# Substitutions in a nanobody against an ArsR-family transcriptional regulator

The target is an ArsR-family transcriptional regulator from Pseudomonadota: MRPHDKFIDQSKALAGEPRILILQWLKHSREHFSHQITGDPALIGVCVTLITEKLGMSQPTVSRHLDLLKQAGFLRVKKIGKWAFYSRDETAIDEYKAWLIEQV

The starting nanobody, numbered sequentially rather than by an antibody scheme, is: QLQLVETGGGLVKPGGSLRLSCVVSGFTYDDYFMAWVRQAPGKELEWVSSIESDEGNTYYEDSVKGRFTISTDNAKNTLYLQMSSLKPEDTAVYYCARHEYEGTERTYWGQGTQVTVSS

A model of the two together, with the target as the first chain:
Amino acid sequence: MRPHDKFIDQSKALAGEPRILILQWLKHSREHFSHQITGDPALIGVCVTLITEKLGMSQPTVSRHLDLLKQAGFLRVKKIGKWAFYSRDETAIDEYKAWLIEQV
Amino acid sequence: QLQLVETGGGLVKPGGSLRLSCVVSGFTYDDYFMAWVRQAPGKELEWVSSIESDEGNTYYEDSVKGRFTISTDNAKNTLYLQMSSLKPEDTAVYYCARHEYEGTERTYWGQGTQVTVSS
Repeated sequence: MRPHDKFIDQSKALAGEPRILILQWLKHSREHFSHQITGDPALIGVCVTLITEKLGMSQPTVSRHLDLLKQAGFLRVKKIGKWAFYSRDETAIDEYKAWLIEQV
Repeated sequence: QLQLVETGGGLVKPGGSLRLSCVVSGFTYDDYFMAWVRQAPGKELEWVSSIESDEGNTYYEDSVKGRFTISTDNAKNTLYLQMSSLKPEDTAVYYCARHEYEGTERTYWGQGTQVTVSS
């Protein structure tokens, strides 16, 4: 495995407008998902249904975008029953930002 | 048909306590969230507290932490909100809500029960 493979995969995961939008909305989740009745979106994360509604795409398509971001390490998921709640992994995002600043 | 009926509201002085109940009837699924949501006069709906069915984890809005306790009694199909140290700012209609998943997400609401905290 080459030393930069992780960061290249992360860069590929960000090369899509839906995935950028998801990261932006989750950065300010209380503002964008204040109507989530299951719990505080900043504490438990945002459920797939609300992200799907906001993107206006099919749920399988949105799930694929979420999976790409998760596989890249930018999102964490908490599963409660049949619900999946997504939040940002700020440590991983900060690592990627630091790499980007130094290498590009 | 799933129905939610809230009871236990009323008039109480500041510092007092009330327990709200929400009886669930009809066909239900095992994977759910239940929540209390309130609406003060002239205000938008505000999420107060929720509880989930998997591990029984509870969640609270910052202003009610330490004063309100959400719980369930599965034998009675009942959700509770124990409210203590009540303040005039807690005056609102309190709604019970239930989220279920059965292929699509569904949300059910009760009719609400009035809580008034006043000297």

All structures and binding outcomes here are computed predictions, not measurements.

## E105T

The substitution E105T, in CDR3, is predicted to destabilize the complex relative to the starting design. The nanobody's Glu105 hydrogen-bonds to target Thr49 and Trp83 and rests against Thr49. Threonine is shorter and may struggle to span that gap here, but the mutant cannot be placed reliably, so its contacts are unknown. The starting design remains the current lead.

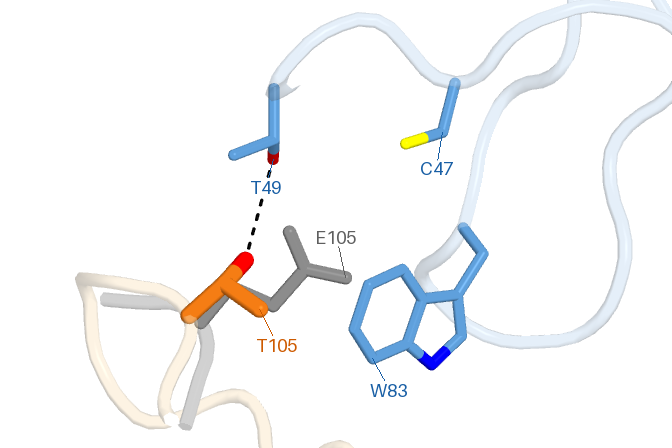
E105T near target Cys47, Thr49 and Trp83, with the old side chain gray, the new one orange and target residues blue. Only one of the repeated predictions is pictured each time, with dashes for its possible hydrogen bonds; the text follows the consensus of the predictions, so the two can differ.

## S50T/Y101H

Pairing S50T in CDR2 with Y101H in CDR3 is also predicted to destabilize the complex. Ser50 hydrogen-bonds to the backbone of target Thr38, while Tyr101 lies against target Lys82 and Trp83. An extra methyl could crowd the first site, and a smaller, more polar ring could cover the second less well. With no dependable pose and two substitutions at once, neither can be blamed.

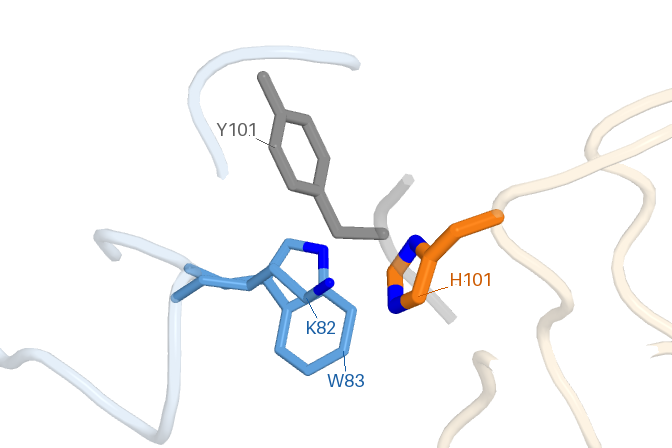
Y101H beside target Lys82 and Trp83.

## D31G/F33W

The CDR1 mutant D31G/F33W gives a less stable predicted complex than the current lead. Asp31 touches target Lys82, and Phe33 sits among target Thr38, Ile80, Trp83 and Phe85. Glycine removes a side chain and loosens the backbone, while tryptophan may be too bulky for the site. Either could matter, and the mutant's placement is too uncertain to decide.

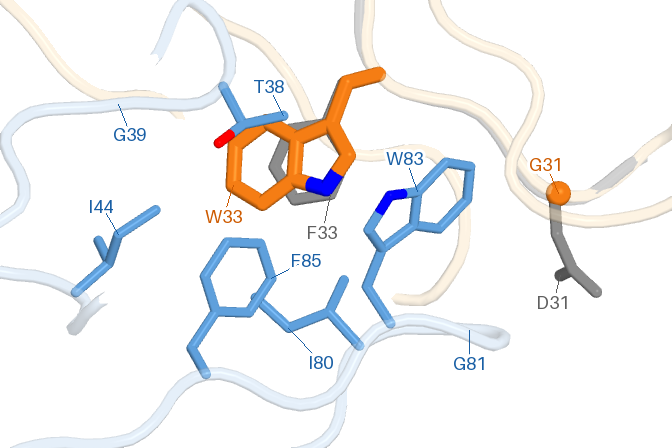
D31G/F33W laid onto the earlier design's pose, with target residues including Thr38, Ile80, Trp83 and Phe85.

## Y32D

On its own, Y32D is predicted to destabilize the complex. Tyr32 in CDR1 only grazes target Trp83, so direct contact explains little, and the mutant has no trustworthy pose. The ring may help support the loop that presents the neighboring Phe33, a job that a small, charged aspartate would do poorly.

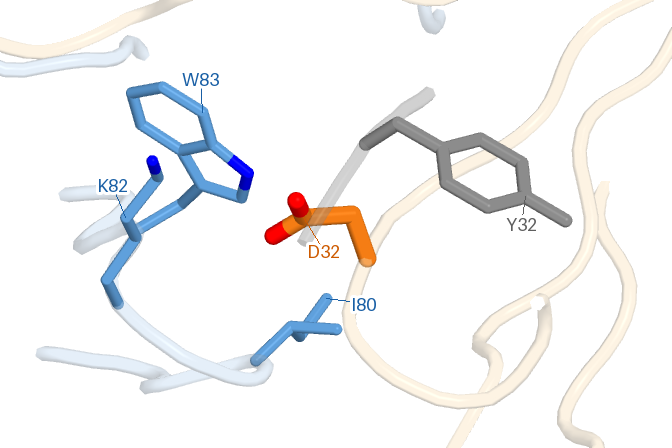
Y32D with target Ile80, Lys82 and Trp83.

## F33N

Destabilization is again the prediction for F33N. The nanobody gives up the ring that meets target Thr38, Ile80, Trp83 and Phe85 in exchange for a small polar amide. Where the asparagine ends up is unresolved, but it is probably a poor partner for this largely hydrophobic patch.

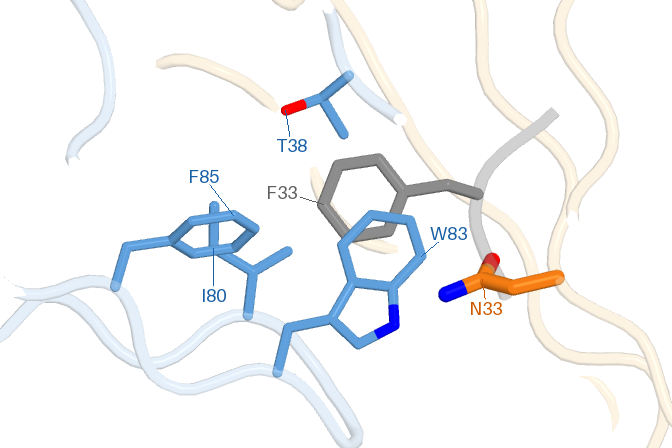
F33N among target Thr38, Ile80, Trp83 and Phe85.

## E100L/Y101M

Together, the CDR3 substitutions E100L and Y101M are predicted to destabilize the complex. Glu100 hardly reaches target Trp83, whereas Tyr101 packs against both that residue and target Lys82. A flexible methionine may be a poor replacement for a flat ring, although the leucine's effect cannot be separated out and no reliable binding mode emerges.

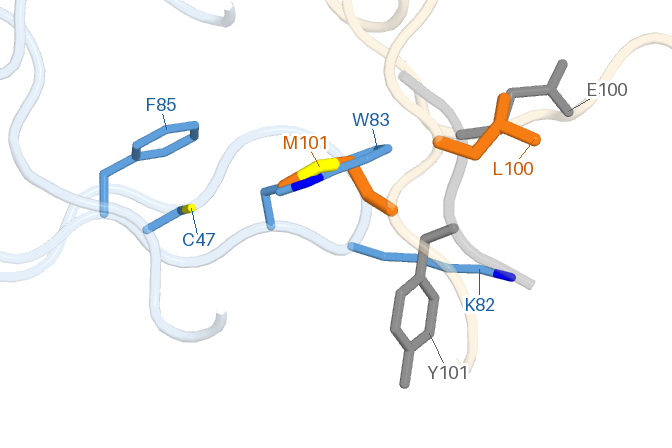
E100L/Y101M laid onto the earlier design's pose, near target Cys47, Lys82, Trp83 and Phe85.

## T107F

Farther along CDR3, T107F lowers the predicted stability of the complex. Thr107 just brushes target Ile37. A phenyl ring could in principle bury more of that isoleucine, but it needs much more room, and without a credible pose the cause stays open. The starting design is still the current lead.

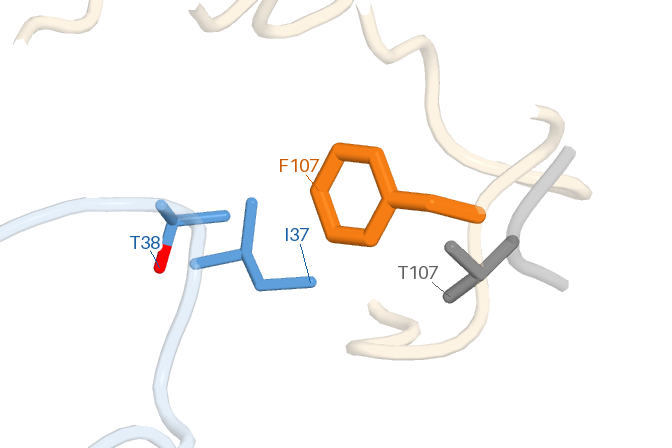
T107F next to target Ile37 and Thr38.

## H99M

H99M, at the base of CDR3, is predicted to stabilize the complex greatly, and this mutant becomes the current lead. His99 contacts target Ile37, Thr38 and Trp83. Met99 keeps Ile37 and Thr38, while the nanobody's Glu105 picks up packing against Trp83. Since position 99 acquires no new partner, the gain probably reflects chemistry: a pliable, nonpolar side chain is easier to bury beside an isoleucine than an imidazole whose nitrogens need hydrogen bonds.

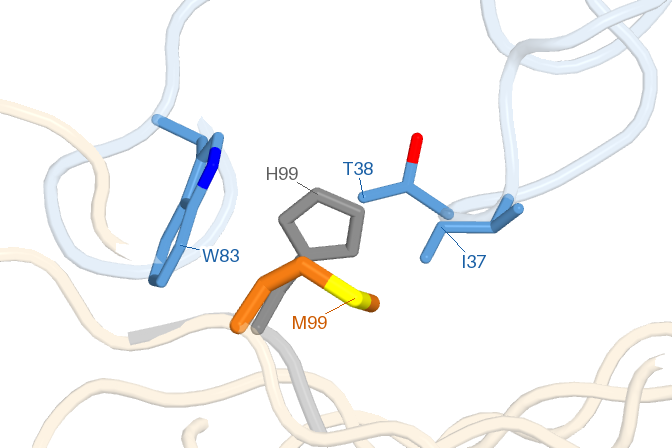
H99M with target Ile37, Thr38 and Trp83.

## M99V/E105L

The double mutant M99V/E105L leaves predicted stability essentially unchanged and is not carried forward. Val99 touches target Trp83 as well as Ile37 and Thr38. Leu105 cannot make glutamate's hydrogen bonds to target Thr49 and Trp83 but packs against both, and the nanobody's Asp31 gains a hydrogen bond to the backbone of target Lys82. Gains and losses may cancel, so neither substitution is shown to be neutral alone.

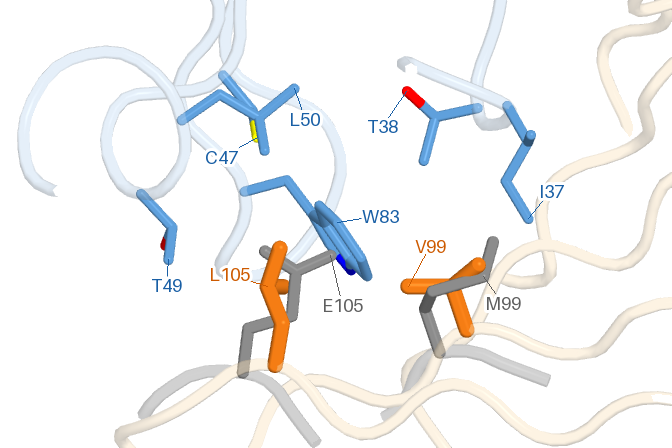
M99V/E105L with target residues including Ile37, Thr38, Thr49 and Trp83.

## E105T with Met99

Made in the Met99 background, E105T is predicted to stabilize the complex, and H99M/E105T becomes the current lead. Thr105 keeps a hydrogen bond to target Trp83 and packs against target Thr49 instead of hydrogen-bonding to it. Meanwhile, the nanobody's Met99 loses contact with target Ile37.

These contacts do not obviously account for a gain. The same substitution is unfavorable alongside His99, so the preference at position 105 depends on position 99, perhaps through the way CDR3 settles against the target.

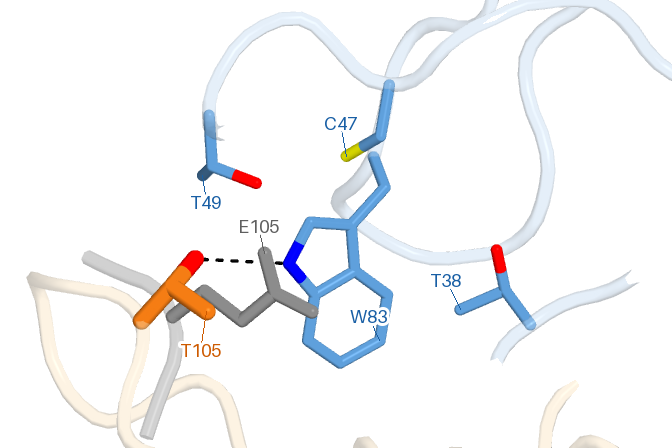
E105T near target Thr38, Cys47, Thr49 and Trp83.

## E52D/T58I

A large destabilization is predicted for the CDR2 pair E52D/T58I. Asp52 still touches target Ile80, as Glu52 does, and neither threonine nor isoleucine at position 58 has a lasting contact with the target. Elsewhere in the loop, Asn57 gains contact with target Ile80 and Asp54 loses target Gly81. This suggests a shift in CDR2, but the contacts explain neither the size of the penalty nor which substitution causes it.

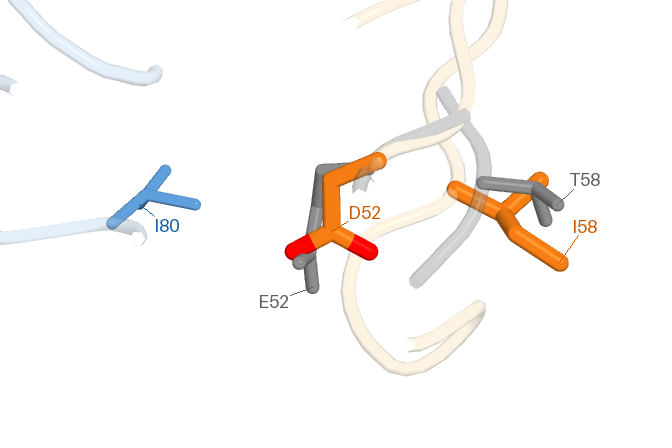
E52D/T58I with target Ile80.

## M99L/T105E

M99L/T105E is predicted to stabilize the complex and takes over as the current lead. Met99, which in the preceding lead lies against target Thr38 and Trp83, gives way to a leucine that packs against target Ile37. The restored Glu105 hydrogen-bonds to target Thr49 and Trp83, and the framework's Asp62 gains a salt bridge with target Arg30.

This mutant differs from the earlier H99M lead only at position 99, so with Glu105 present the predictions favor leucine over methionine. Its branched tip may fit the target's isoleucine more snugly.

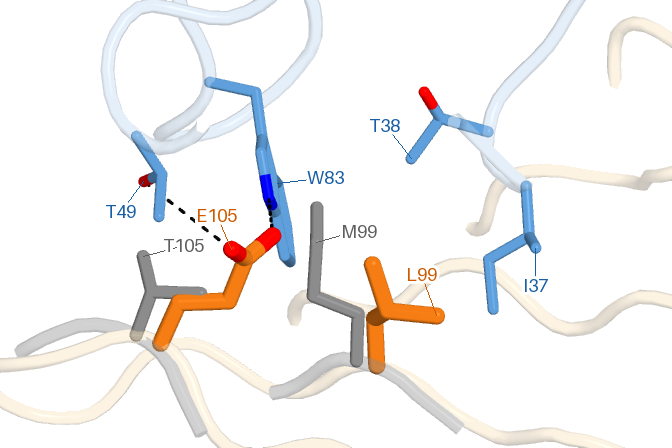
M99L/T105E with target Ile37, Thr38, Thr49 and Trp83.

## L99V

Shortening that side chain with L99V is predicted to destabilize the complex severely. Val99 touches target Thr38 and Trp83 in addition to Ile37, yet the nanobody's Glu105 loses its hydrogen bond to Trp83. Valine branches close to the backbone and may reposition CDR3 at the expense of that bond. This could also explain why it is tolerated earlier with Leu105, which has no such bond to lose, although that comparison is against a different lead.

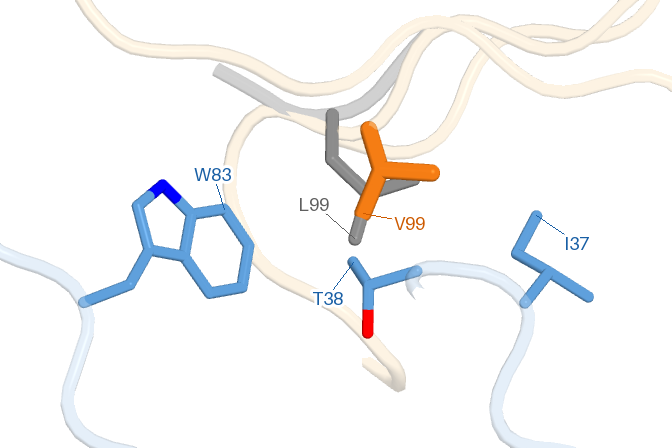
L99V beside target Ile37, Thr38 and Trp83.

## Y101E/E105D

With Y101E/E105D, the predicted complex is less stable than that of the current lead. Tyr101's packing against target Lys82 and Trp83 dwindles to a glancing contact between Glu101 and Trp83. Asp105, one methylene shorter than glutamate, no longer holds target Thr49 or Trp83. The nanobody's Glu102 comes to rest against Trp83, apparently without making up the difference. Both substitutions remove contacts, so either may contribute.

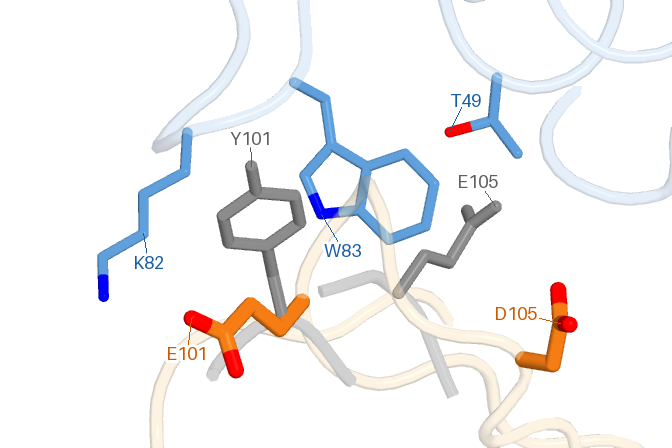
Y101E/E105D near target Thr49, Lys82 and Trp83.

## Y101F

Y101F is predicted neither to stabilize nor to destabilize the complex appreciably, and the current lead keeps its tyrosine. Phe101 lies against target Lys82 and Trp83 just as Tyr101 does, and the nanobody's Glu105 adds packing against Trp83. The ring seems to be the useful part of this residue, with the hydroxyl contributing little.

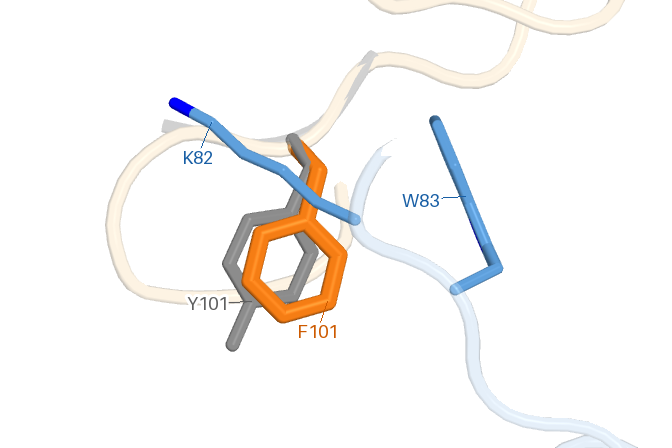
Y101F with target Lys82 and Trp83.

## F33H

In CDR1, F33H is predicted to destabilize the complex sharply, and the mutant can no longer be positioned with confidence. Histidine keeps a flat ring but is smaller and more polar than the phenylalanine that nestles among target Thr38, Ile80, Trp83 and Phe85. As with asparagine, the likely problem is a mismatch with that hydrophobic surface.

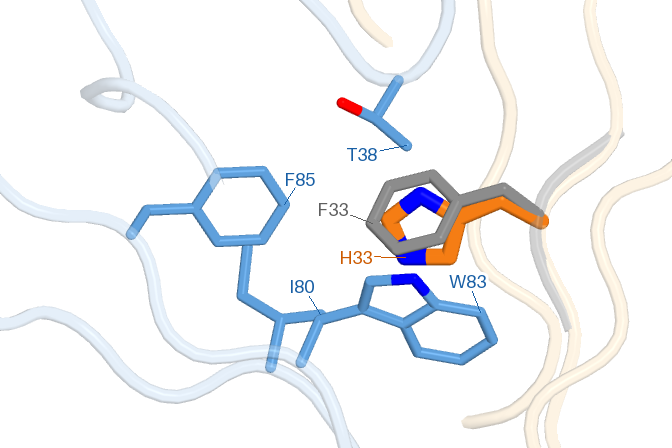
F33H laid onto the earlier design's pose, among target Thr38, Ile80, Trp83 and Phe85.

## H99L and what the target wants from a binder

The best design overall comes from the M99L/T105E mutant: QLQLVETGGGLVKPGGSLRLSCVVSGFTYDDYFMAWVRQAPGKELEWVSSIESDEGNTYYEDSVKGRFTISTDNAKNTLYLQMSSLKPEDTAVYYCARLEYEGTERTYWGQGTQVTVSS

Because position 105 has returned to glutamate, it differs from the starting nanobody by H99L alone. Its interface is modelled with confidence, and the complex is predicted to be far more stable than at the start.

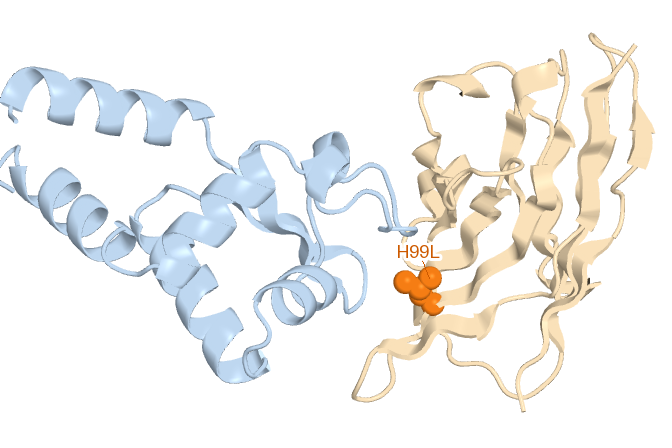
The whole final complex, with the target pale blue, the nanobody pale orange and the H99L side chain as orange spheres.

The predictions favor a binder that surrounds the target's Ile37 with nonpolar side chains, here Leu99 together with Ala35, Val37, Trp47 and Trp109. Leucine is the best residue tried at position 99, and methionine also improves on histidine, while valine is a poor replacement for leucine. The nanobody's Trp47 and Ser50 hydrogen-bond to the backbone of the same target loop, although neither is tested alone.

Around the target's Trp83, the predictions favor phenylalanine at binder position 33 and either tyrosine or phenylalanine at 101. Position 105 depends on context: glutamate reaches target Thr49 and Trp83 in the best design, while threonine does better alongside Met99 and worse alongside His99. Modelled salt bridges from Asp31 to target Lys82 and from Asp62 to target Arg30 accompany this packing.

The predictions argue against small polar residues at position 33, aspartate at 32 and phenylalanine at 107. Losing the ring at 101, shortening Glu105 to aspartate and altering CDR2 also call for caution, though that evidence comes only from paired substitutions.